# Mutating a minibinder against a Nudix hydrolase domain-containing protein

Target sequence: MPKRSAGILMYRGAGTALELLLVHPGGPFWAKKDDGAWSIPKGEYQPDEEPLACARREFAEELGQAPPQGGYVDLGEVRQRGRKTIAAFGVTGDFEPAALKSVAFEMEWPPRSGRMQSFPEVDRVAWFPPEAARTKILARQIPFIDRLLDRLT

Starting binder, 64 residues: MRQRARLLGPADPANRRDLPKDATVDDVDIYIDSQTINEDGNTILTVYIKYEGEDYYYIFEMDD

In silico complex, binder last:
């Protein structure tokens, strides 16, 4: 079954001051990974959920604050590995990284230990200039950055 | 992003030892040896974990 996700590429500033907001996945597999491991905040659709509504809900869950009410530009979709797709929306906004408050997930850690541990879905959030963002983001999401830049110029 | 992880088993039948129960995320280095996608769109990770000079091998299914 194809998995569909939606997310938000928030940006601030203009020209050489332009910055893009990316998030880093929590949990043991990603804790010490950096370049190529960051993502836009995103998640899977709920039943009958519209793409932008999903993207806004996932932003709030993963970052702990509501995203802007309006001003979204459609950045289209990208294909992930397998049959997954991600739809993205660009929006101007601001976010204080120190205010990050992410929902958590649970997993057994260490493996076969019988210990269930809780990890944040997002353990870091940061603003990156576009060239740095291209290095940080999952490679298959780079088109969202390029499409946003095209829309802004 | 919604991370769900399920252990599928040891990645190497000849190397079945487990991480000590008190090992924390900070104590380990995790290396992804391979990453594939199953028919449900879930990621299958084969990982090795380094802890105190020893290697530990696992396969996980991630629903992310």
């Amino acid at each position: 079954m194809p998995k569909r996700s939606a997310g938000i590429l928030m940006y601030r500033g203009a020209g050489t001051a332009l910055e893009l907001l990316l998030v880093h996945p929590g949990g043991p597999f990603w804790a010490k990974k950096d370049d190529g491991a960051w993502s836009i905040p995103k998640g899977e659709y709920q039943p009958d959920e519209e793409p932008l509504a999903c993207a806004r809900r996932e932003f709030a869950e993963e970052l702990g604050q509501a995203p802007p009410q309006g001003g979204y530009v459609d950045l289209g979709e990208v294909r992930q590995r397998g049959r997954k797709t991600i739809a993205a929306f660009g929006v101007t906004g601001d976010f204080e990284p120190a205010a990050l408050k992410s929902v958590a997930f649970e997993m057994e850690w260490p493996p076969r230990s019988g210990r269930m541990q809780s990890f944040p879905e997002v353990d870091r959030v940061a603003w990156f200039p576009p060239e740095a963002a291209r290095t940080k983001i999952l490679a298959r999401q780079i088109p969202f950055i390029d499409r946003l830049l095209d829309r802004l110029t | 992003m919604r991370q769900r992880a399920r252990l599928l088993g040891p990645a190497d039948p000849a190397n079945r030892r487990d991480l000590p129960k008190d090992a924390t995320v900070d104590d380990v280095d995790i290396y992804i040896d391979s990453q594939t996608i199953n028919e449900d769109g879930n990621t299958i990770l084969t990982v090795y974990i380094k802890y105190e000079g020893e290697d530990y091998y696992y396969i996980f299914e991630m629903d992310d």

The site on this Nudix protein includes an aromatic, proline-rich surface formed by Pro28, Phe29, Trp30, Trp109, Pro110 and Pro111, which the binder's strands cover. The binder's N-terminus lies by the target's acidic Glu58, Glu61 and Glu62, and its C-terminus by the target's Lys3 and Lys84.

All structures and binding effects here are computed predictions, not experimental findings. Each step mutates the current lead, the best design so far.

## Step 1: F60L

Binder Phe60, on strand 5, rests against target Phe29 and Pro111. Would F60L make predicted binding better or worse?

Neither, so the starting design remains the current lead. Leu60 keeps the Phe29 contact and loses Pro111, which suggests that an aromatic ring is dispensable here.

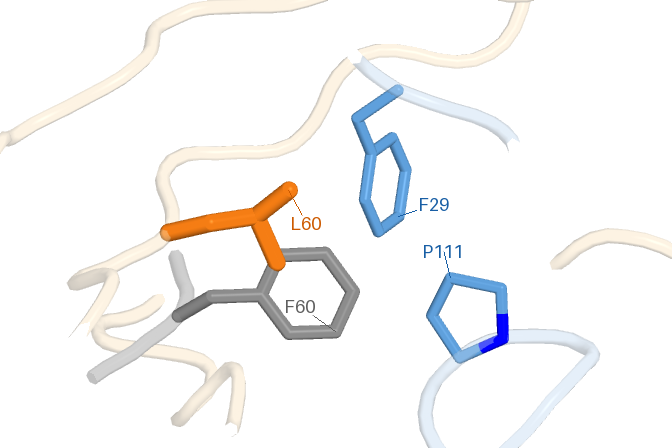
F60L beside target Phe29 and Pro111, with the old side chain gray, the new one orange and target residues blue. In every panel, a dashed line is a polar contact in that particular model; the description keeps to bonds found in a majority of the models.

## Step 2: F60R

Arginine now replaces the same Phe60, next to target Phe29 and Pro111. How is F60R expected to fare against the current lead?

It fares far worse and is dropped. No reliable bound arrangement emerges, so there are no contacts to inspect. A long, charged side chain may be hard to accommodate on this nonpolar surface.

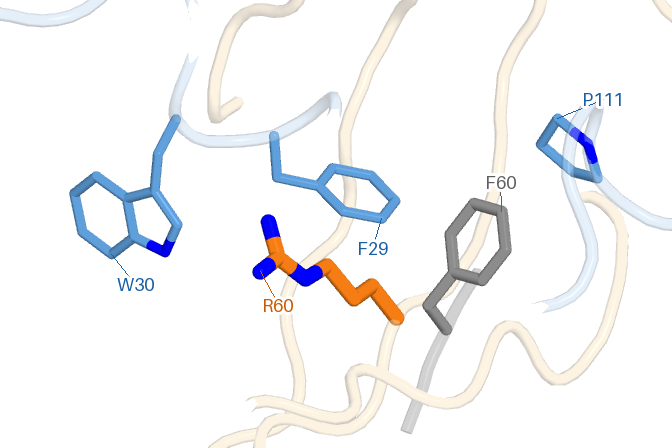
F60R with target Phe29, Trp30 and Pro111.

## Step 3: Q35E

Binder Gln35, on strand 3, makes a backbone hydrogen bond to target Arg81. True or false: Q35E is predicted to favor binding.

False; modelled binding is about the same, and Gln35 stays. Glu35 forms a salt bridge with Arg81, but binder Gln3 loses hydrogen bonds to target Gly26 and Glu121, perhaps cancelling the gain.

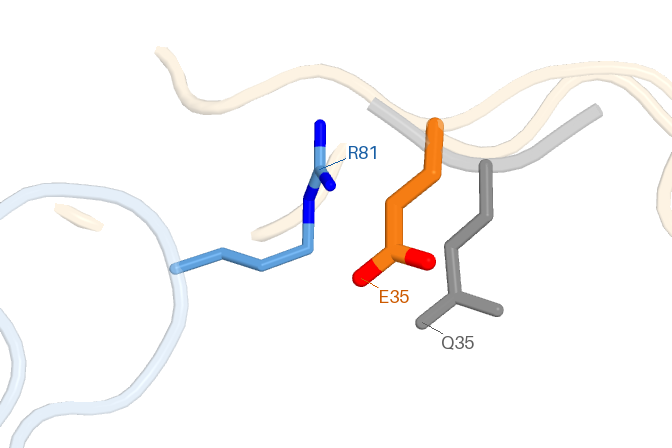
Q35E with target Arg81.

## Step 4: M1D

The binder's N-terminal Met1 touches target Pro25, while its backbone hydrogen-bonds to target Lys42 and Glu62. Which direction does predicted binding move with M1D?

It stays roughly flat, and Met1 remains. Asp1 sits near the like charge of target Glu44, and binder Arg2 loses its salt bridges to target Glu58 and Glu61. These changes look harmful and do not explain the neutral result.

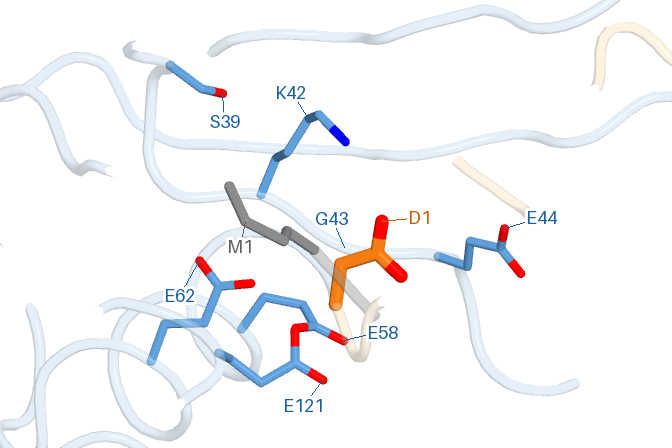
M1D with target residues including Lys42, Glu44, Glu58 and Glu62.

## Step 5: D64N

The binder's C-terminal Asp64 forms a salt bridge with target Lys84. If the binder carried D64N, would its predicted binding get stronger?

Yes, and D64N joins the current lead. Asn64 trades the salt bridge for hydrogen bonds with target Arg81. Binder Leu45 also reaches target Trp30, though backbone bonds to target Lys32 and Lys33 disappear. A neutral amide may free the tail to settle more favorably.

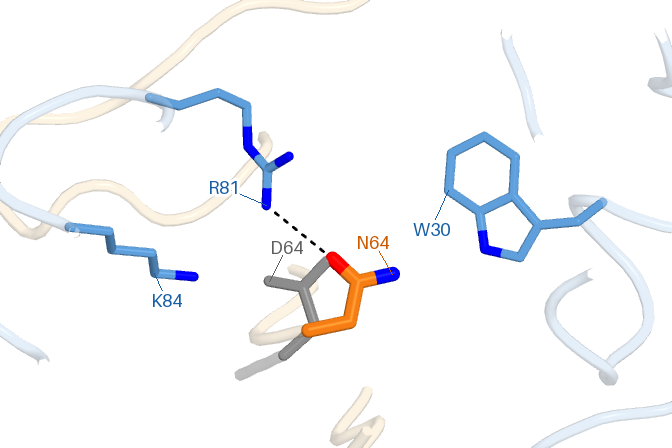
D64N with target Trp30, Arg81 and Lys84.

## Step 6: F60N

Binder Phe60 still lies against target Phe29 and Pro111. After F60N, is the binder expected to bind more or less avidly?

More avidly, the model suggests, so F60N is carried forward. Asn60 keeps the Phe29 contact, and binder Ala5 now reaches both Phe29 and Pro111. Given the earlier leucine and arginine results, a compact, uncharged polar residue may fit best, although those variants lack D64N.

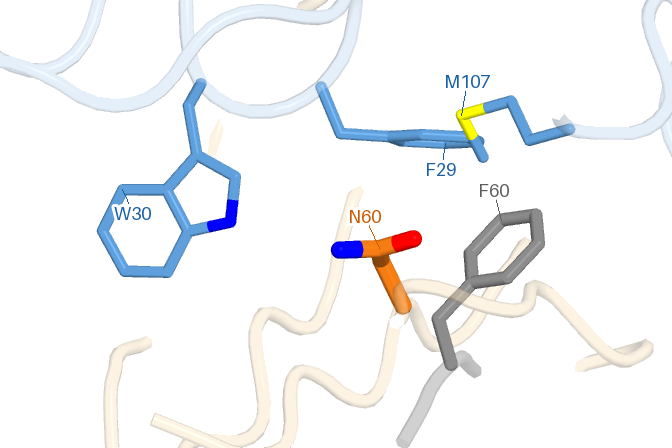
F60N with target Phe29, Trp30 and Met107, the old binder laid onto the new pose.

## Step 7: D22L

Binder Asp22, on strand 2, has no lasting contact with the target. Would D22L make predicted binding worse or better?

Better, and it enters the current lead. Leu22 leans on target Lys32 and Lys33, plausibly using their hydrocarbon stems. The binder also shifts, restoring the backbone bonds from its Met1 to target Lys42 and Glu62, so the benefit may extend beyond the new contact.

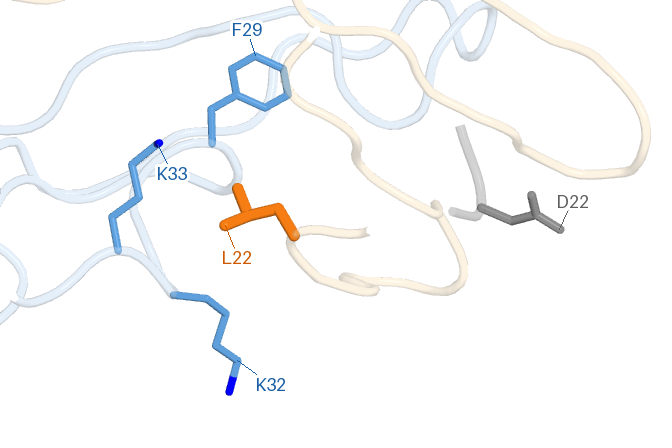
D22L with target Phe29, Lys32 and Lys33, the old binder laid onto the new pose.

## Step 8: M1R

Binder Met1 now touches target Val23 and Pro25, alongside those backbone bonds. How does M1R fare in the prediction?

About equally, so it is not kept. Arg1 preserves the backbone bonds and adds a salt bridge to target Glu62 and a hydrogen bond to target Ser39. Since opposite charges both leave the outcome unchanged, this side chain probably matters little.

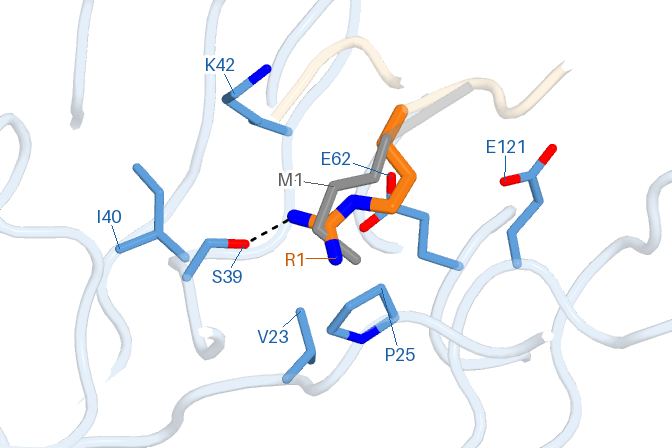
M1R with target residues including Pro25, Ser39, Lys42 and Glu62.

## Step 9: D18G

Binder Asp18, in a loop, pairs with target Arg112 in the starting design but has no stable partner on the target in the current lead. True or false: D18G would favor modelled binding.

False; the prediction hardly changes, and Asp18 stays. Gly18 also makes no lasting contact, as suits a position now outside the interface.

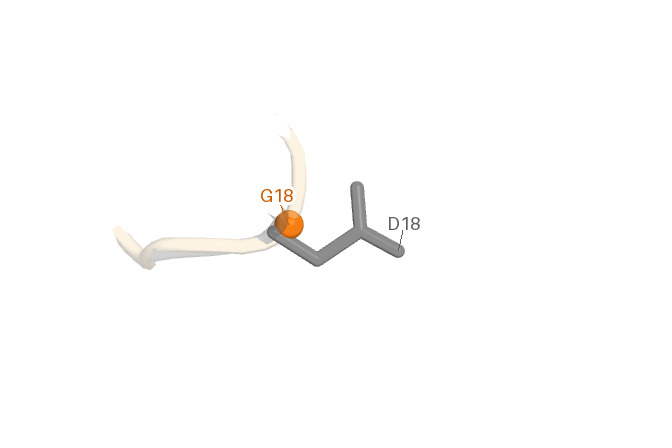
D18G, with no target residue near enough to draw.

## Step 10: N38Y

Binder Asn38, on strand 3, only grazes target Arg81 and Gly82. Which way does computed binding move with N38Y?

Downward, so Asn38 is retained. Tyr38 finds no stable partner, and binder Tyr58 loses target Met107. The bulky ring may disturb the fit indirectly, but the contacts offer no clear cause.

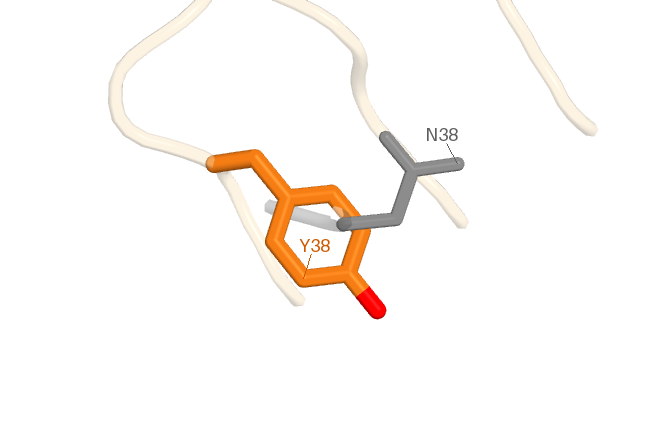
N38Y, the old binder laid onto the new pose, with no target residue near enough to draw.

## Step 11: V28I

Binder Val28, on strand 3, sits against target Trp109 and Pro111. With V28I, would predicted binding get stronger?

No, it would stay about the same, and Val28 remains. Ile28 keeps Trp109 and exchanges Pro111 for Pro110, apparently an even trade of nonpolar contacts.

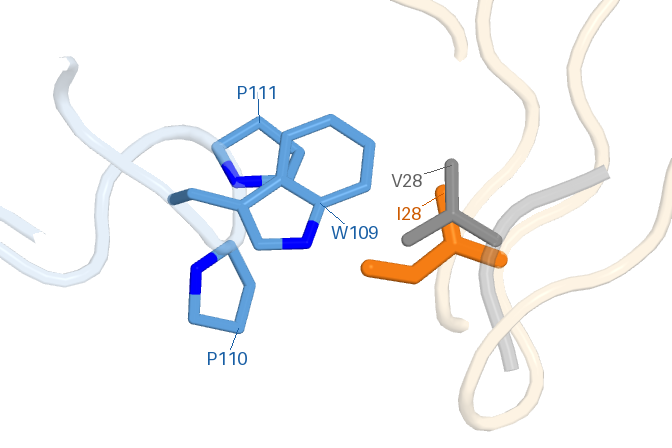
V28I with target Trp109, Pro110 and Pro111.

## Step 12: Y51I

Binder Tyr51, on strand 4, covers target Pro110 and Pro111. After Y51I, does the modelled binder bind more or less avidly?

Far less avidly, by prediction, and the mutation is discarded. Ile51 reaches only Pro111, which binder Leu7 and Tyr56 both lose. Aromatic rings stack well on proline, so Tyr51 likely anchors this cluster in a way that a branched aliphatic side chain cannot.

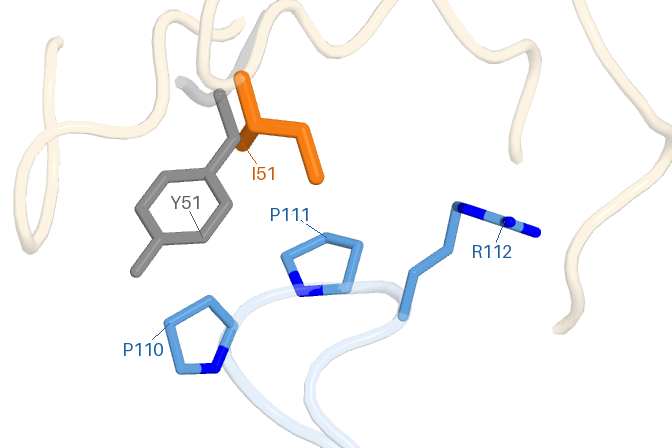
Y51I with target Pro110, Pro111 and Arg112.

## Step 13: I49A

Binder Ile49, also on strand 4, contacts target Pro111. Would I49A be expected to make binding worse or better?

Better, and I49A joins the current lead. Ala49 only brushes Pro111, but binder Leu7 gains target Glu108 and binder Val28 gains target Pro110. Removing bulk may let these neighbors close around the target loop.

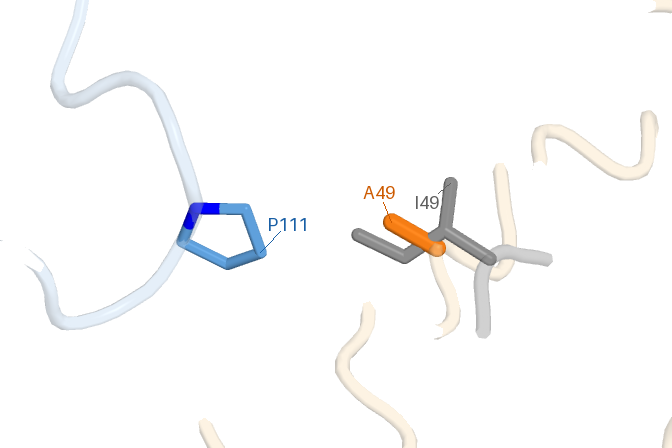
I49A with target Pro111.

## Step 14: V25W

Binder Val25, on strand 2, touches target Pro28 and Trp109. How is V25W predicted to fare against the current lead?

About equally, so Val25 stays. Trp25 keeps both contacts and adds target Ala31 and Phe119. There seems to be room for a large ring, but the extra contact brings no evident benefit.

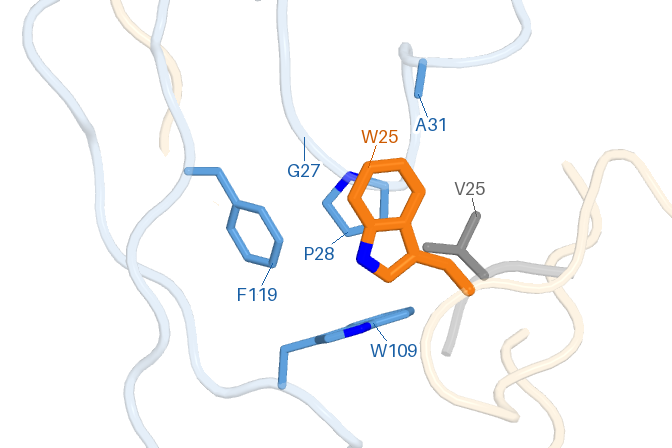
V25W with target Gly27, Pro28, Ala31, Trp109 and Phe119.

## Step 15: R2K

Binder Arg2, on strand 1, forms salt bridges with target Glu58, Glu61 and Glu62, close to the like charge of target Arg57. True or false: R2K favors predicted binding.

False; it is essentially unaffected, and Arg2 stays. Lys2 pairs only with Glu61 but is no longer close to Arg57, so reduced repulsion may offset the lost bridges.

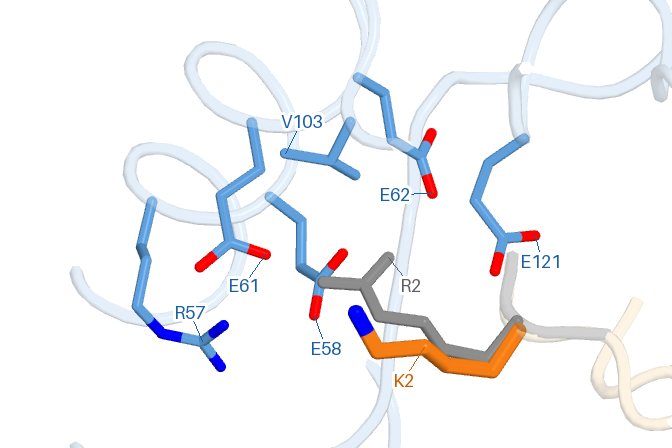
R2K with target residues including Arg57, Glu58, Glu61 and Glu62.

## Step 16: E39A

Binder Glu39, in a loop, makes only glancing contact with target Arg83. If the binder carried E39A, would computed binding get stronger?

No, it would stay about level, and the current lead is unchanged. Ala39 forms a backbone-to-backbone hydrogen bond with Arg83, and the acidic side chain appears to contribute little.

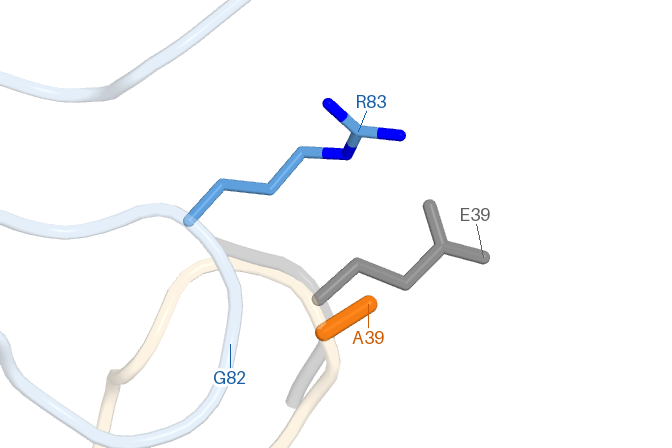
E39A with target Gly82 and Arg83.

## The resulting design

The best design carries D22L, I49A, F60N and D64N. It is predicted to bind far better than the start, with a confidently modelled interface.

Final sequence: MRQRARLLGPADPANRRDLPKLATVDDVDIYIDSQTINEDGNTILTVYAKYEGEDYYYINEMDN

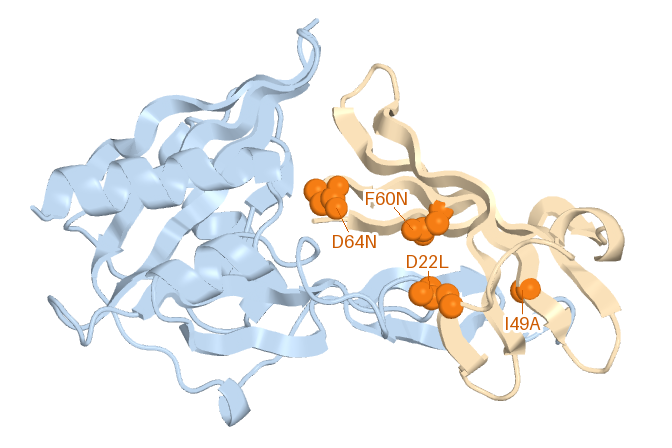
The final complex, with the target pale blue, the binder pale orange and side chains that differ from the start as orange spheres.

## What this target wants from a binder

The predictions favor close nonpolar coverage of target Trp109, Pro110 and Pro111. Binder Tyr51 has the clearest support, with Leu7, Val28, Tyr56 and Tyr58 on the same loop and a small residue preferred at 49. Beside target Phe29, binder position 60 does best with asparagine among the residues tried.

They also favor leucine at binder position 22 and asparagine at 64, each replacing aspartate. The partners of these positions vary: in the final model Leu22 has no steady contact, and Asn64 meets target Leu138, Arg140 and Gln141. At binder position 2, either arginine or lysine suits the target's glutamates.

The predictions argue against arginine at binder position 60, isoleucine in place of the ring at 51, and tyrosine at 38. They show no clear reward for added salt bridges at 1 and 35 or larger side chains at 25 and 28, so overall fit appears to matter more than extra contacts.